# Substitutions in an antibody Fv against a LytTR family domain

The target is a LytTR family DNA-binding domain-containing protein from an unclassified Chitinophaga.

Target sequence: MNDILFVEAMENYAAIHVPDRKIITHLTLKMLQEHLPATSFVQPHKSYLVAIDKINSIEGNTLYVGAFQIPVSKYQKEETLQRILHNRFLKR

Starting Fv, with each chain numbered sequentially: VH: QVQLQQSGPELEKPGASVKISCKASGYTFDDYAINWVKQSHGKSLEWIGLILPESGDTSYNQKFRGKATLTVDKSSSTAYMDLLSLTSEDSAVYFCARGTSPLGPLAYWGSGTPVTVSS VL: DIELTQSPAIMSASPGEKVTMTCSASSSIYDVHWYQQKSGTSPKRWIYDTSKLASGVPGRFSGSGSGNSYSLTISSVEAEDDATYYCQQTYTPPYTFGSGTKVEIK

Predicted complex (target, then binder):
Amino acid sequence: MNDILFVEAMENYAAIHVPDRKIITHLTLKMLQEHLPATSFVQPHKSYLVAIDKINSIEGNTLYVGAFQIPVSKYQKEETLQRILHNRFLKR
Amino acid sequence: QVQLQQSGPELEKPGASVKISCKASGYTFDDYAINWVKQSHGKSLEWIGLILPESGDTSYNQKFRGKATLTVDKSSSTAYMDLLSLTSEDSAVYFCARGTSPLGPLAYWGSGTPVTVSS
Amino acid sequence: DIELTQSPAIMSASPGEKVTMTCSASSSIYDVHWYQQKSGTSPKRWIYDTSKLASGVPGRFSGSGSGNSYSLTISSVEAEDDATYYCQQTYTPPYTFGSGTKVEIK
Repeated sequence: MNDILFVEAMENYAAIHVPDRKIITHLTLKMLQEHLPATSFVQPHKSYLVAIDKINSIEGNTLYVGAFQIPVSKYQKEETLQRILHNRFLKR
Repeated sequence: QVQLQQSGPELEKPGASVKISCKASGYTFDDYAINWVKQSHGKSLEWIGLILPESGDTSYNQKFRGKATLTVDKSSSTAYMDLLSLTSEDSAVYFCARGTSPLGPLAYWGSGTPVTVSS
Repeated sequence: DIELTQSPAIMSASPGEKVTMTCSASSSIYDVHWYQQKSGTSPKRWIYDTSKLASGVPGRFSGSGSGNSYSLTISSVEAEDDATYYCQQTYTPPYTFGSGTKVEIK
């Protein structure tokens, strides 16, 4: 759980990305959200859940998580930015 | 049910431009990136880039920056690729393809659009 | 850019033979996807996430690997397997394809 970088929803499964590998599950993104700490994860796009502490940067509509580039929906961008800023500044 | 219908073959002169279309059906267009792939003479596949229809955001292979421009028209569920300043090296079949996500494999492919640039 | 080198470029096999082709990455990657393409047609997703078979792909196909070395194996080739196979990485942009392995069935 603490090693999770992000979760990616595919058409028929979800991929839980951890360092150096991924774990395939038939759980939906919604079900995974119910098991993940809500204060630790943000949903920048309908297909992604991202661990806030694992975000390296945001540039335009792209989150950089390690070497991965994760899209940010225009409609979710403001909330995503607020969640990142809250995490970074209030946890100093 | 997912279909990507591409525009027909193109024959152009060096220096011209061409616009290739890829009309999507059978799914919610905004939900999936459209990737573009070049295939020269039926051999190698080259990833050109992708576009996210919801935002219009693009990611390009650096090799194709200045050569290819990706756009979408959400009202017609159509993705476009413009190829600029054509040379004989641009002669190829161009595919559009939809992934299962921006990081996922390309599950659905168009039939390809042949582009021929005369010498 | 991550280069994917496929080997061999071309191979021949008789029906029933086991064949293995490789996809080597210039640096460590997360996964590969494999596509089958027959002459005059579009590529088809064949194996994704290194080892998962796409819908309708025969069980004689398998994929494996990690890091910078991946393979596609056909345990007992059949005439319909005559095609070119491409690997692709989607770890970091640009999402490059391998050079292809053409399998010719005698």

Every structure and outcome here comes from prediction, and no binding was measured.

## 1. What does VH L103W do?

Predicted binding is sharply reduced. VH Leu103, in CDR-H3, rests against target Phe6, Glu8 and Tyr48, whereas the tryptophan variant has no reliable docked position. The indole may be too bulky for this spot.

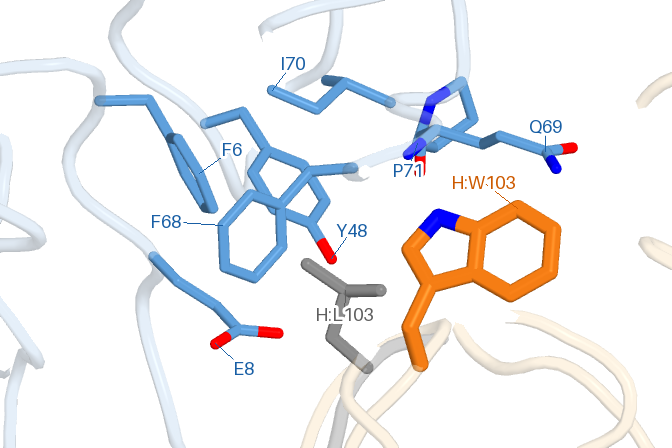
VH L103W near target Phe6, Glu8 and Tyr48, with the old side chain gray, the new one orange and target residues blue. Only one of the repeated predictions is pictured each time, with dashes for its possible hydrogen bonds; some don't hold up in repeat predictions, and the text doesn't count them.

## 2. How does VL T92S + P93E fare?

The calculation strongly disfavors it. In CDR-L3, VL Thr92 lies against target Ala67 and VL Pro93 against target Gln69. The variant cannot be placed with confidence, and neither substitution can be singled out.

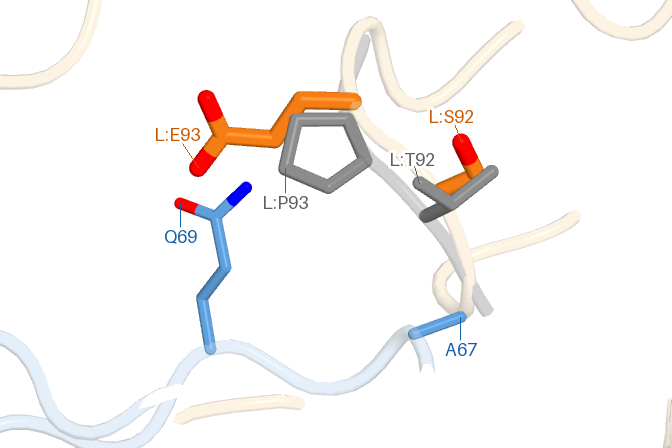
VL T92S + P93E, overlaid on the earlier pose, beside target Ala67 and Gln69.

## 3. What about VH L103M?

It is predicted to bind more tightly and becomes the current lead. Where leucine met target Phe6, Glu8 and Tyr48, methionine touches target Pro71 and hydrogen-bonds through its backbone to target Tyr48. A flexible, unbranched side chain probably lets the loop settle more comfortably.

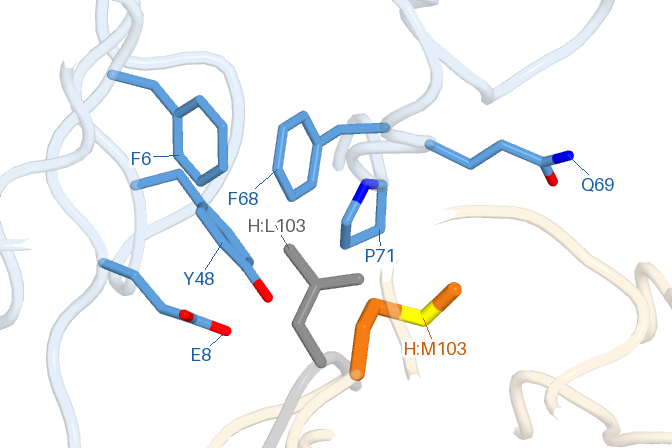
VH L103M among target Phe6, Glu8, Tyr48 and Pro71.

## 4. What follows from VH T100P?

The variant ranks lower and is dropped. VH Thr100, in CDR-H3, forms a backbone-to-backbone hydrogen bond with target Glu11. Proline contacts target Met10 and Glu11 without that bond, and its rigid ring may constrain the loop unhelpfully.

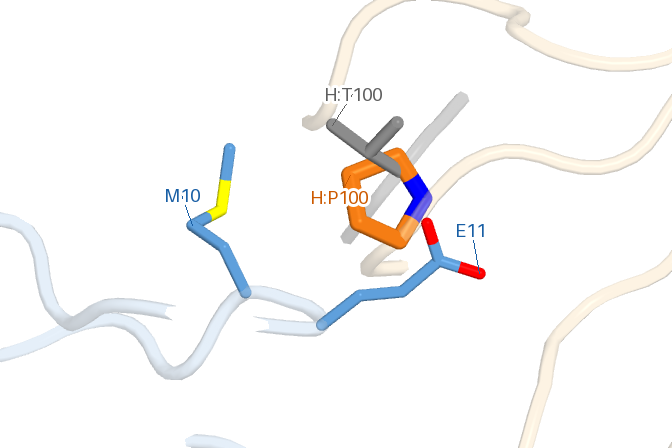
VH T100P beside target Met10 and Glu11.

## 5. How does VL P93R compare with the current lead?

It is predicted to bind more weakly. VL Pro93 only grazes target Ala67 and Gln69, while arginine leans on Gln69 without forming a salt bridge. Elsewhere, VH Tyr108 loses its hydrogen bond to target Glu11, which may contribute.

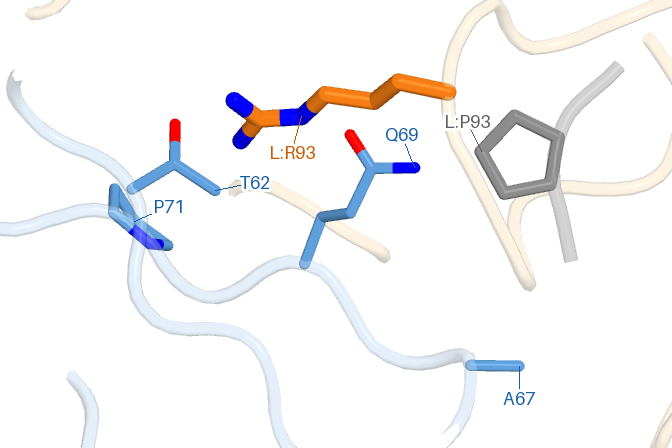
VL P93R near target Ala67 and Gln69.

## 6. What happens with VH S101W + VL Y48P?

The pair ranks far lower, with no dependable pose. VH Ser101, in CDR-H3, hydrogen-bonds to target Glu8 and touches Met10, and framework VL Tyr48 lies against target Tyr13. Tryptophan could crowd the interface or proline could distort the framework, but this step cannot separate them.

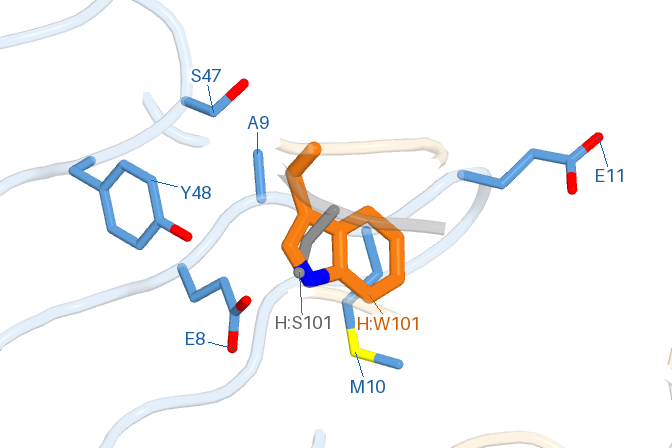
VH S101W near target Glu8 and Met10.

## 7. What does VH S55T + VL K52L change?

Predicted binding is improved, and both substitutions enter the current lead. In CDR-H2, VH Ser55 rests on target Asn61, whereas threonine merely brushes target Asn61, Val72 and Lys74. In CDR-L2, VL Leu52 keeps lysine's contact with target Ile24, plausibly a better hydrophobic match.

VH Glu54 also regains a contact with target Tyr75, while VH Thr100 loses its backbone bond, so that bond appears dispensable. The gain belongs to the pair.

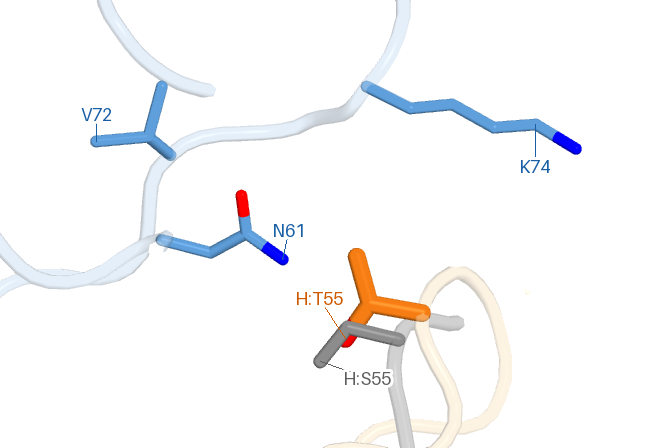
VH S55T near target Asn61, Val72 and Lys74.

## 8. What is the effect of VH E54R?

It is predicted to bind much more weakly. VH Glu54, in CDR-H2, sits against target Ser73, Lys74 and Tyr75, and the arginine variant finds no convincing pose. A positive charge beside target Lys74 is a likely liability.

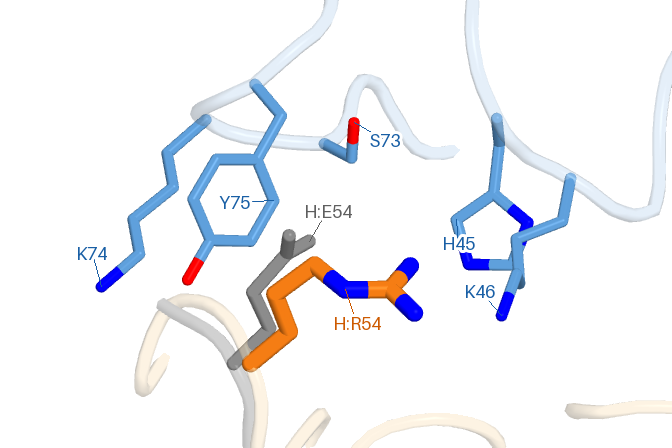
VH E54R, overlaid on the earlier pose, by target Ser73, Lys74 and Tyr75.

## 9. Where does VH T100H + VL Y30L rank?

It ranks lower than the current lead. VH His100 keeps threonine's contact with target Met10 and adds contact and a backbone hydrogen bond with target Glu11. In CDR-L1, VL Leu30 retains target Asp20, Arg21 and Phe68, but gives up tyrosine's contact with His17 and its hydrogen bonds to the Val18 and Asp20 backbone. Those losses may outweigh the gains, though either substitution could be responsible.

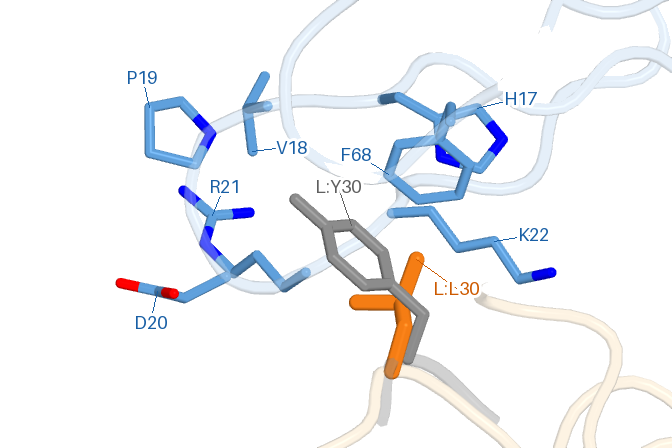
VL Y30L near target His17, Val18, Asp20, Arg21 and Phe68.

## 10. What comes of VH E54I + R98Y?

Predicted binding is greatly reduced, and the docking becomes uncertain. The pair removes both the VH glutamate beside target Ser73, Lys74 and Tyr75 and the CDR-H3 arginine that forms a salt bridge with target Glu11. Either loss could matter.

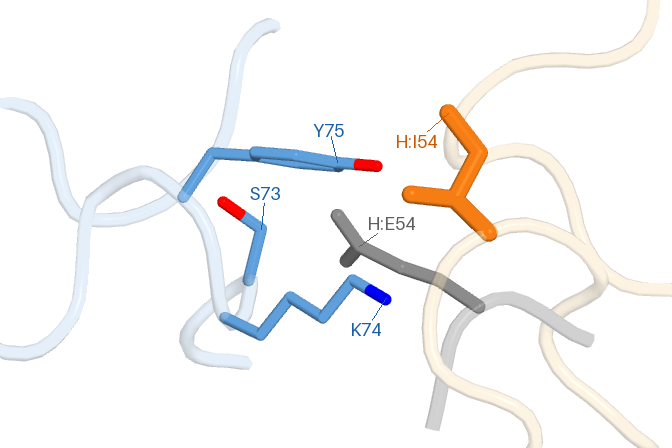
VH E54I beside target Ser73, Lys74 and Tyr75.

## 11. And VH R98Y alone?

The calculation strongly disfavors it, again without a trustworthy pose. Neutral tyrosine cannot replace the salt bridge to target Glu11, suggesting that this charge pair anchors the interface. R98Y is enough to account for step 10, leaving the effect of E54I unknown.

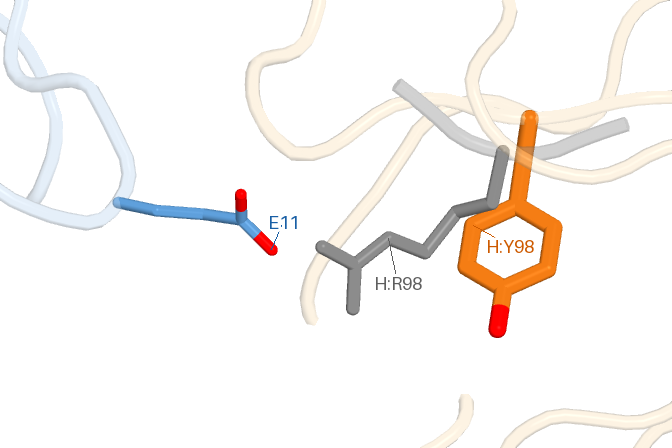
VH R98Y next to target Glu11.

## 12. How does VH L52Y fare?

It is favored by the calculation and carried forward. VH Leu52, in CDR-H2, scarcely reaches target Pro71, but tyrosine packs against it. Aromatic rings often sit well against proline, which may explain the gain.

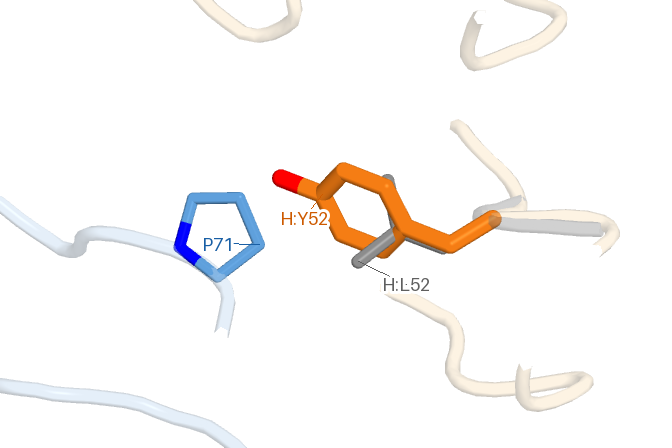
VH L52Y beside target Pro71.

## 13. What does VH P53A + VL Y48L do?

The pair is predicted to bind more tightly and joins the current lead. VH position 53, in CDR-H2, has no lasting target contact before or after, and VL Leu48 touches target Tyr13 more lightly than tyrosine did.

The gains appear elsewhere: VL Arg45 forms a salt bridge with target Glu11, VL Leu52 reaches target Tyr13, and VH Met103 meets target Glu8. The smaller residues may allow a closer fit, but their separate effects are unknown.

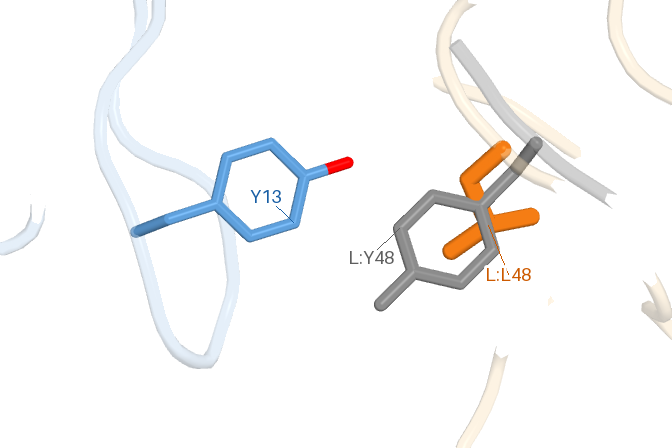
VL Y48L beside target Tyr13.

## 14. What about VL Y30L by itself?

Predicted binding is reduced. Leucine keeps target Asp20 and Phe68 but loses His17, Arg21 and the hydrogen bonds to the Val18 and Asp20 backbone. Together with step 9, this suggests that tyrosine's reach and hydroxyl group are useful here.

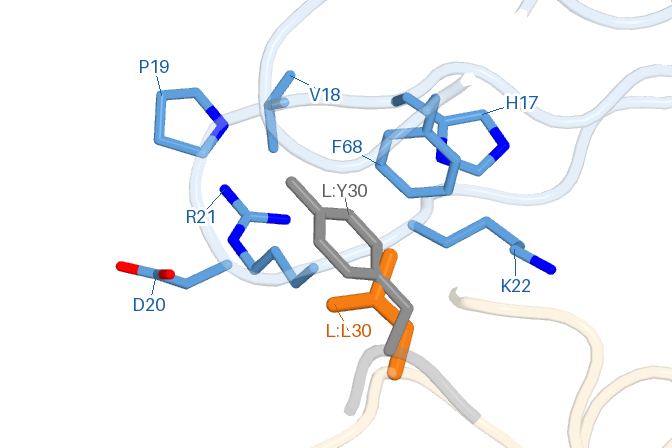
VL Y30L near target His17, Val18, Asp20, Arg21 and Phe68.

## 15. What happens with VH M103F?

It ranks far lower. VH Met103 by now nestles among target Phe6, Glu8, Tyr48 and Ile70, with its backbone bonded to Tyr48. Phenylalanine trades all of this for contact with target Pro71, and VH Glu54 loses a hydrogen bond to target Ser73. As with tryptophan, a rigid ring seems to fit poorly where aliphatic chains are accepted.

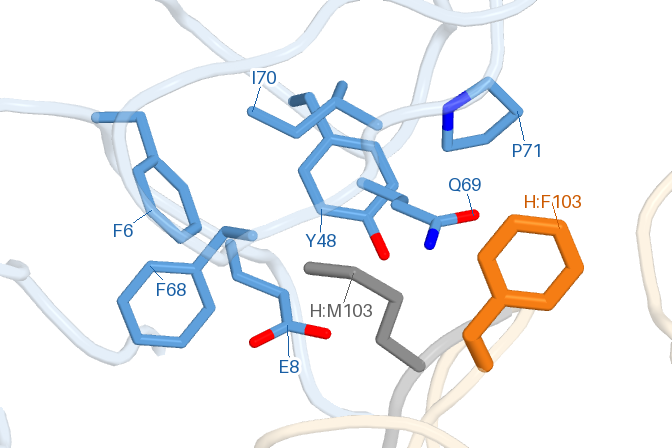
VH M103F among target Phe6, Glu8, Tyr48, Ile70 and Pro71.

## 16. How does VL P93R fare in this background?

Predicted binding is essentially unchanged, so proline stays. Both residues lie against target Gln69. Unlike in step 5, VH Tyr108 keeps its bond to target Glu11, so the cost of arginine may depend on the surrounding design.

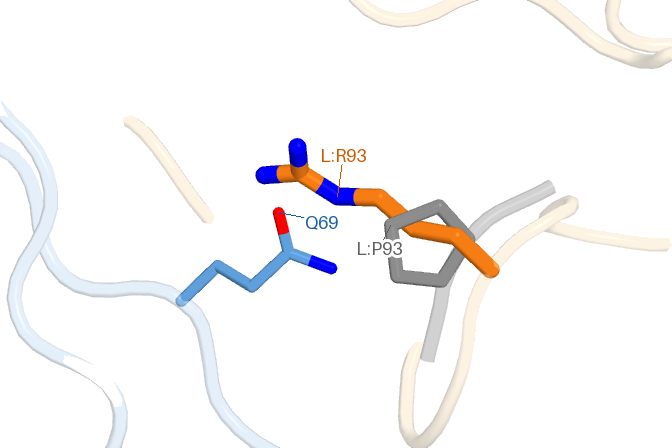
VL P93R beside target Gln69.

## 17. What is the effect of VH Y108T?

It is predicted to bind more weakly and is not kept. VH Tyr108, in CDR-H3, touches and hydrogen-bonds to target Glu11. Threonine makes no consistent target contact, presumably because its hydroxyl cannot reach as far.

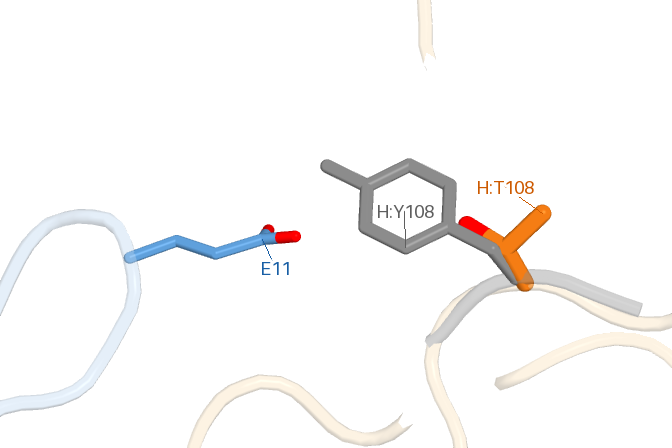
VH Y108T near target Glu11.

## Which design ranks highest?

The design from step 13 does, carrying VH L52Y + P53A + S55T + L103M and VL Y48L + K52L. It is predicted to bind much more tightly than the start, with a confidently modelled interface.

Final Fv: VH: QVQLQQSGPELEKPGASVKISCKASGYTFDDYAINWVKQSHGKSLEWIGLIYAETGDTSYNQKFRGKATLTVDKSSSTAYMDLLSLTSEDSAVYFCARGTSPMGPLAYWGSGTPVTVSS VL: DIELTQSPAIMSASPGEKVTMTCSASSSIYDVHWYQQKSGTSPKRWILDTSLLASGVPGRFSGSGSGNSYSLTISSVEAEDDATYYCQQTYTPPYTFGSGTKVEIK

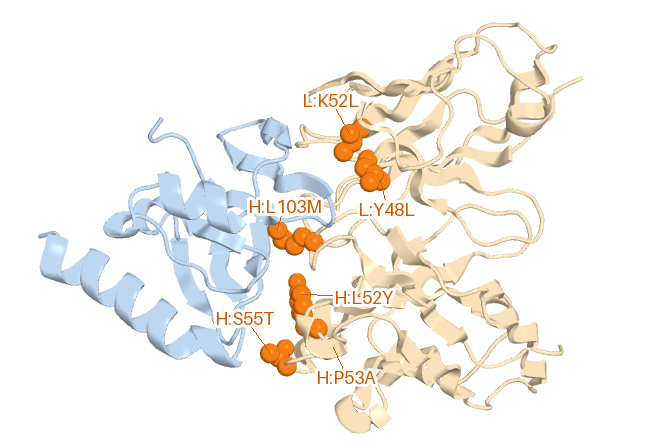
The final complex, with the target pale blue, the binder pale orange and side chains that differ from the start as orange spheres.

## What does this target want from a binder?

The predictions favor positive charge and hydrogen-bond donors around target Glu11, supplied by VH Arg98, VH Tyr108 and VL Arg45. They favor flexible methionine at VH 103 against target Phe6, Tyr48 and Ile70, tyrosine at VH 52 against target Pro71, and tyrosine at VL 30 along target His17 to Arg21. Glutamate is preferred to arginine at VH 54, beside target Ser73 and Lys74.

The model also pairs VH Asp31 with target Lys46, VL Asp31 and Asp49 with target Lys22, and VH Ser101 with target Glu8, though no step isolates their contributions. VH Thr55 with VL Leu52, and VH Ala53 with VL Leu48, are supported only as pairs.

The calculations argue against aromatic rings at VH 103, proline at VH 100, charge reversal at VH 54, and replacements that remove the polar contacts of VH Arg98, VH Tyr108 or VL Tyr30.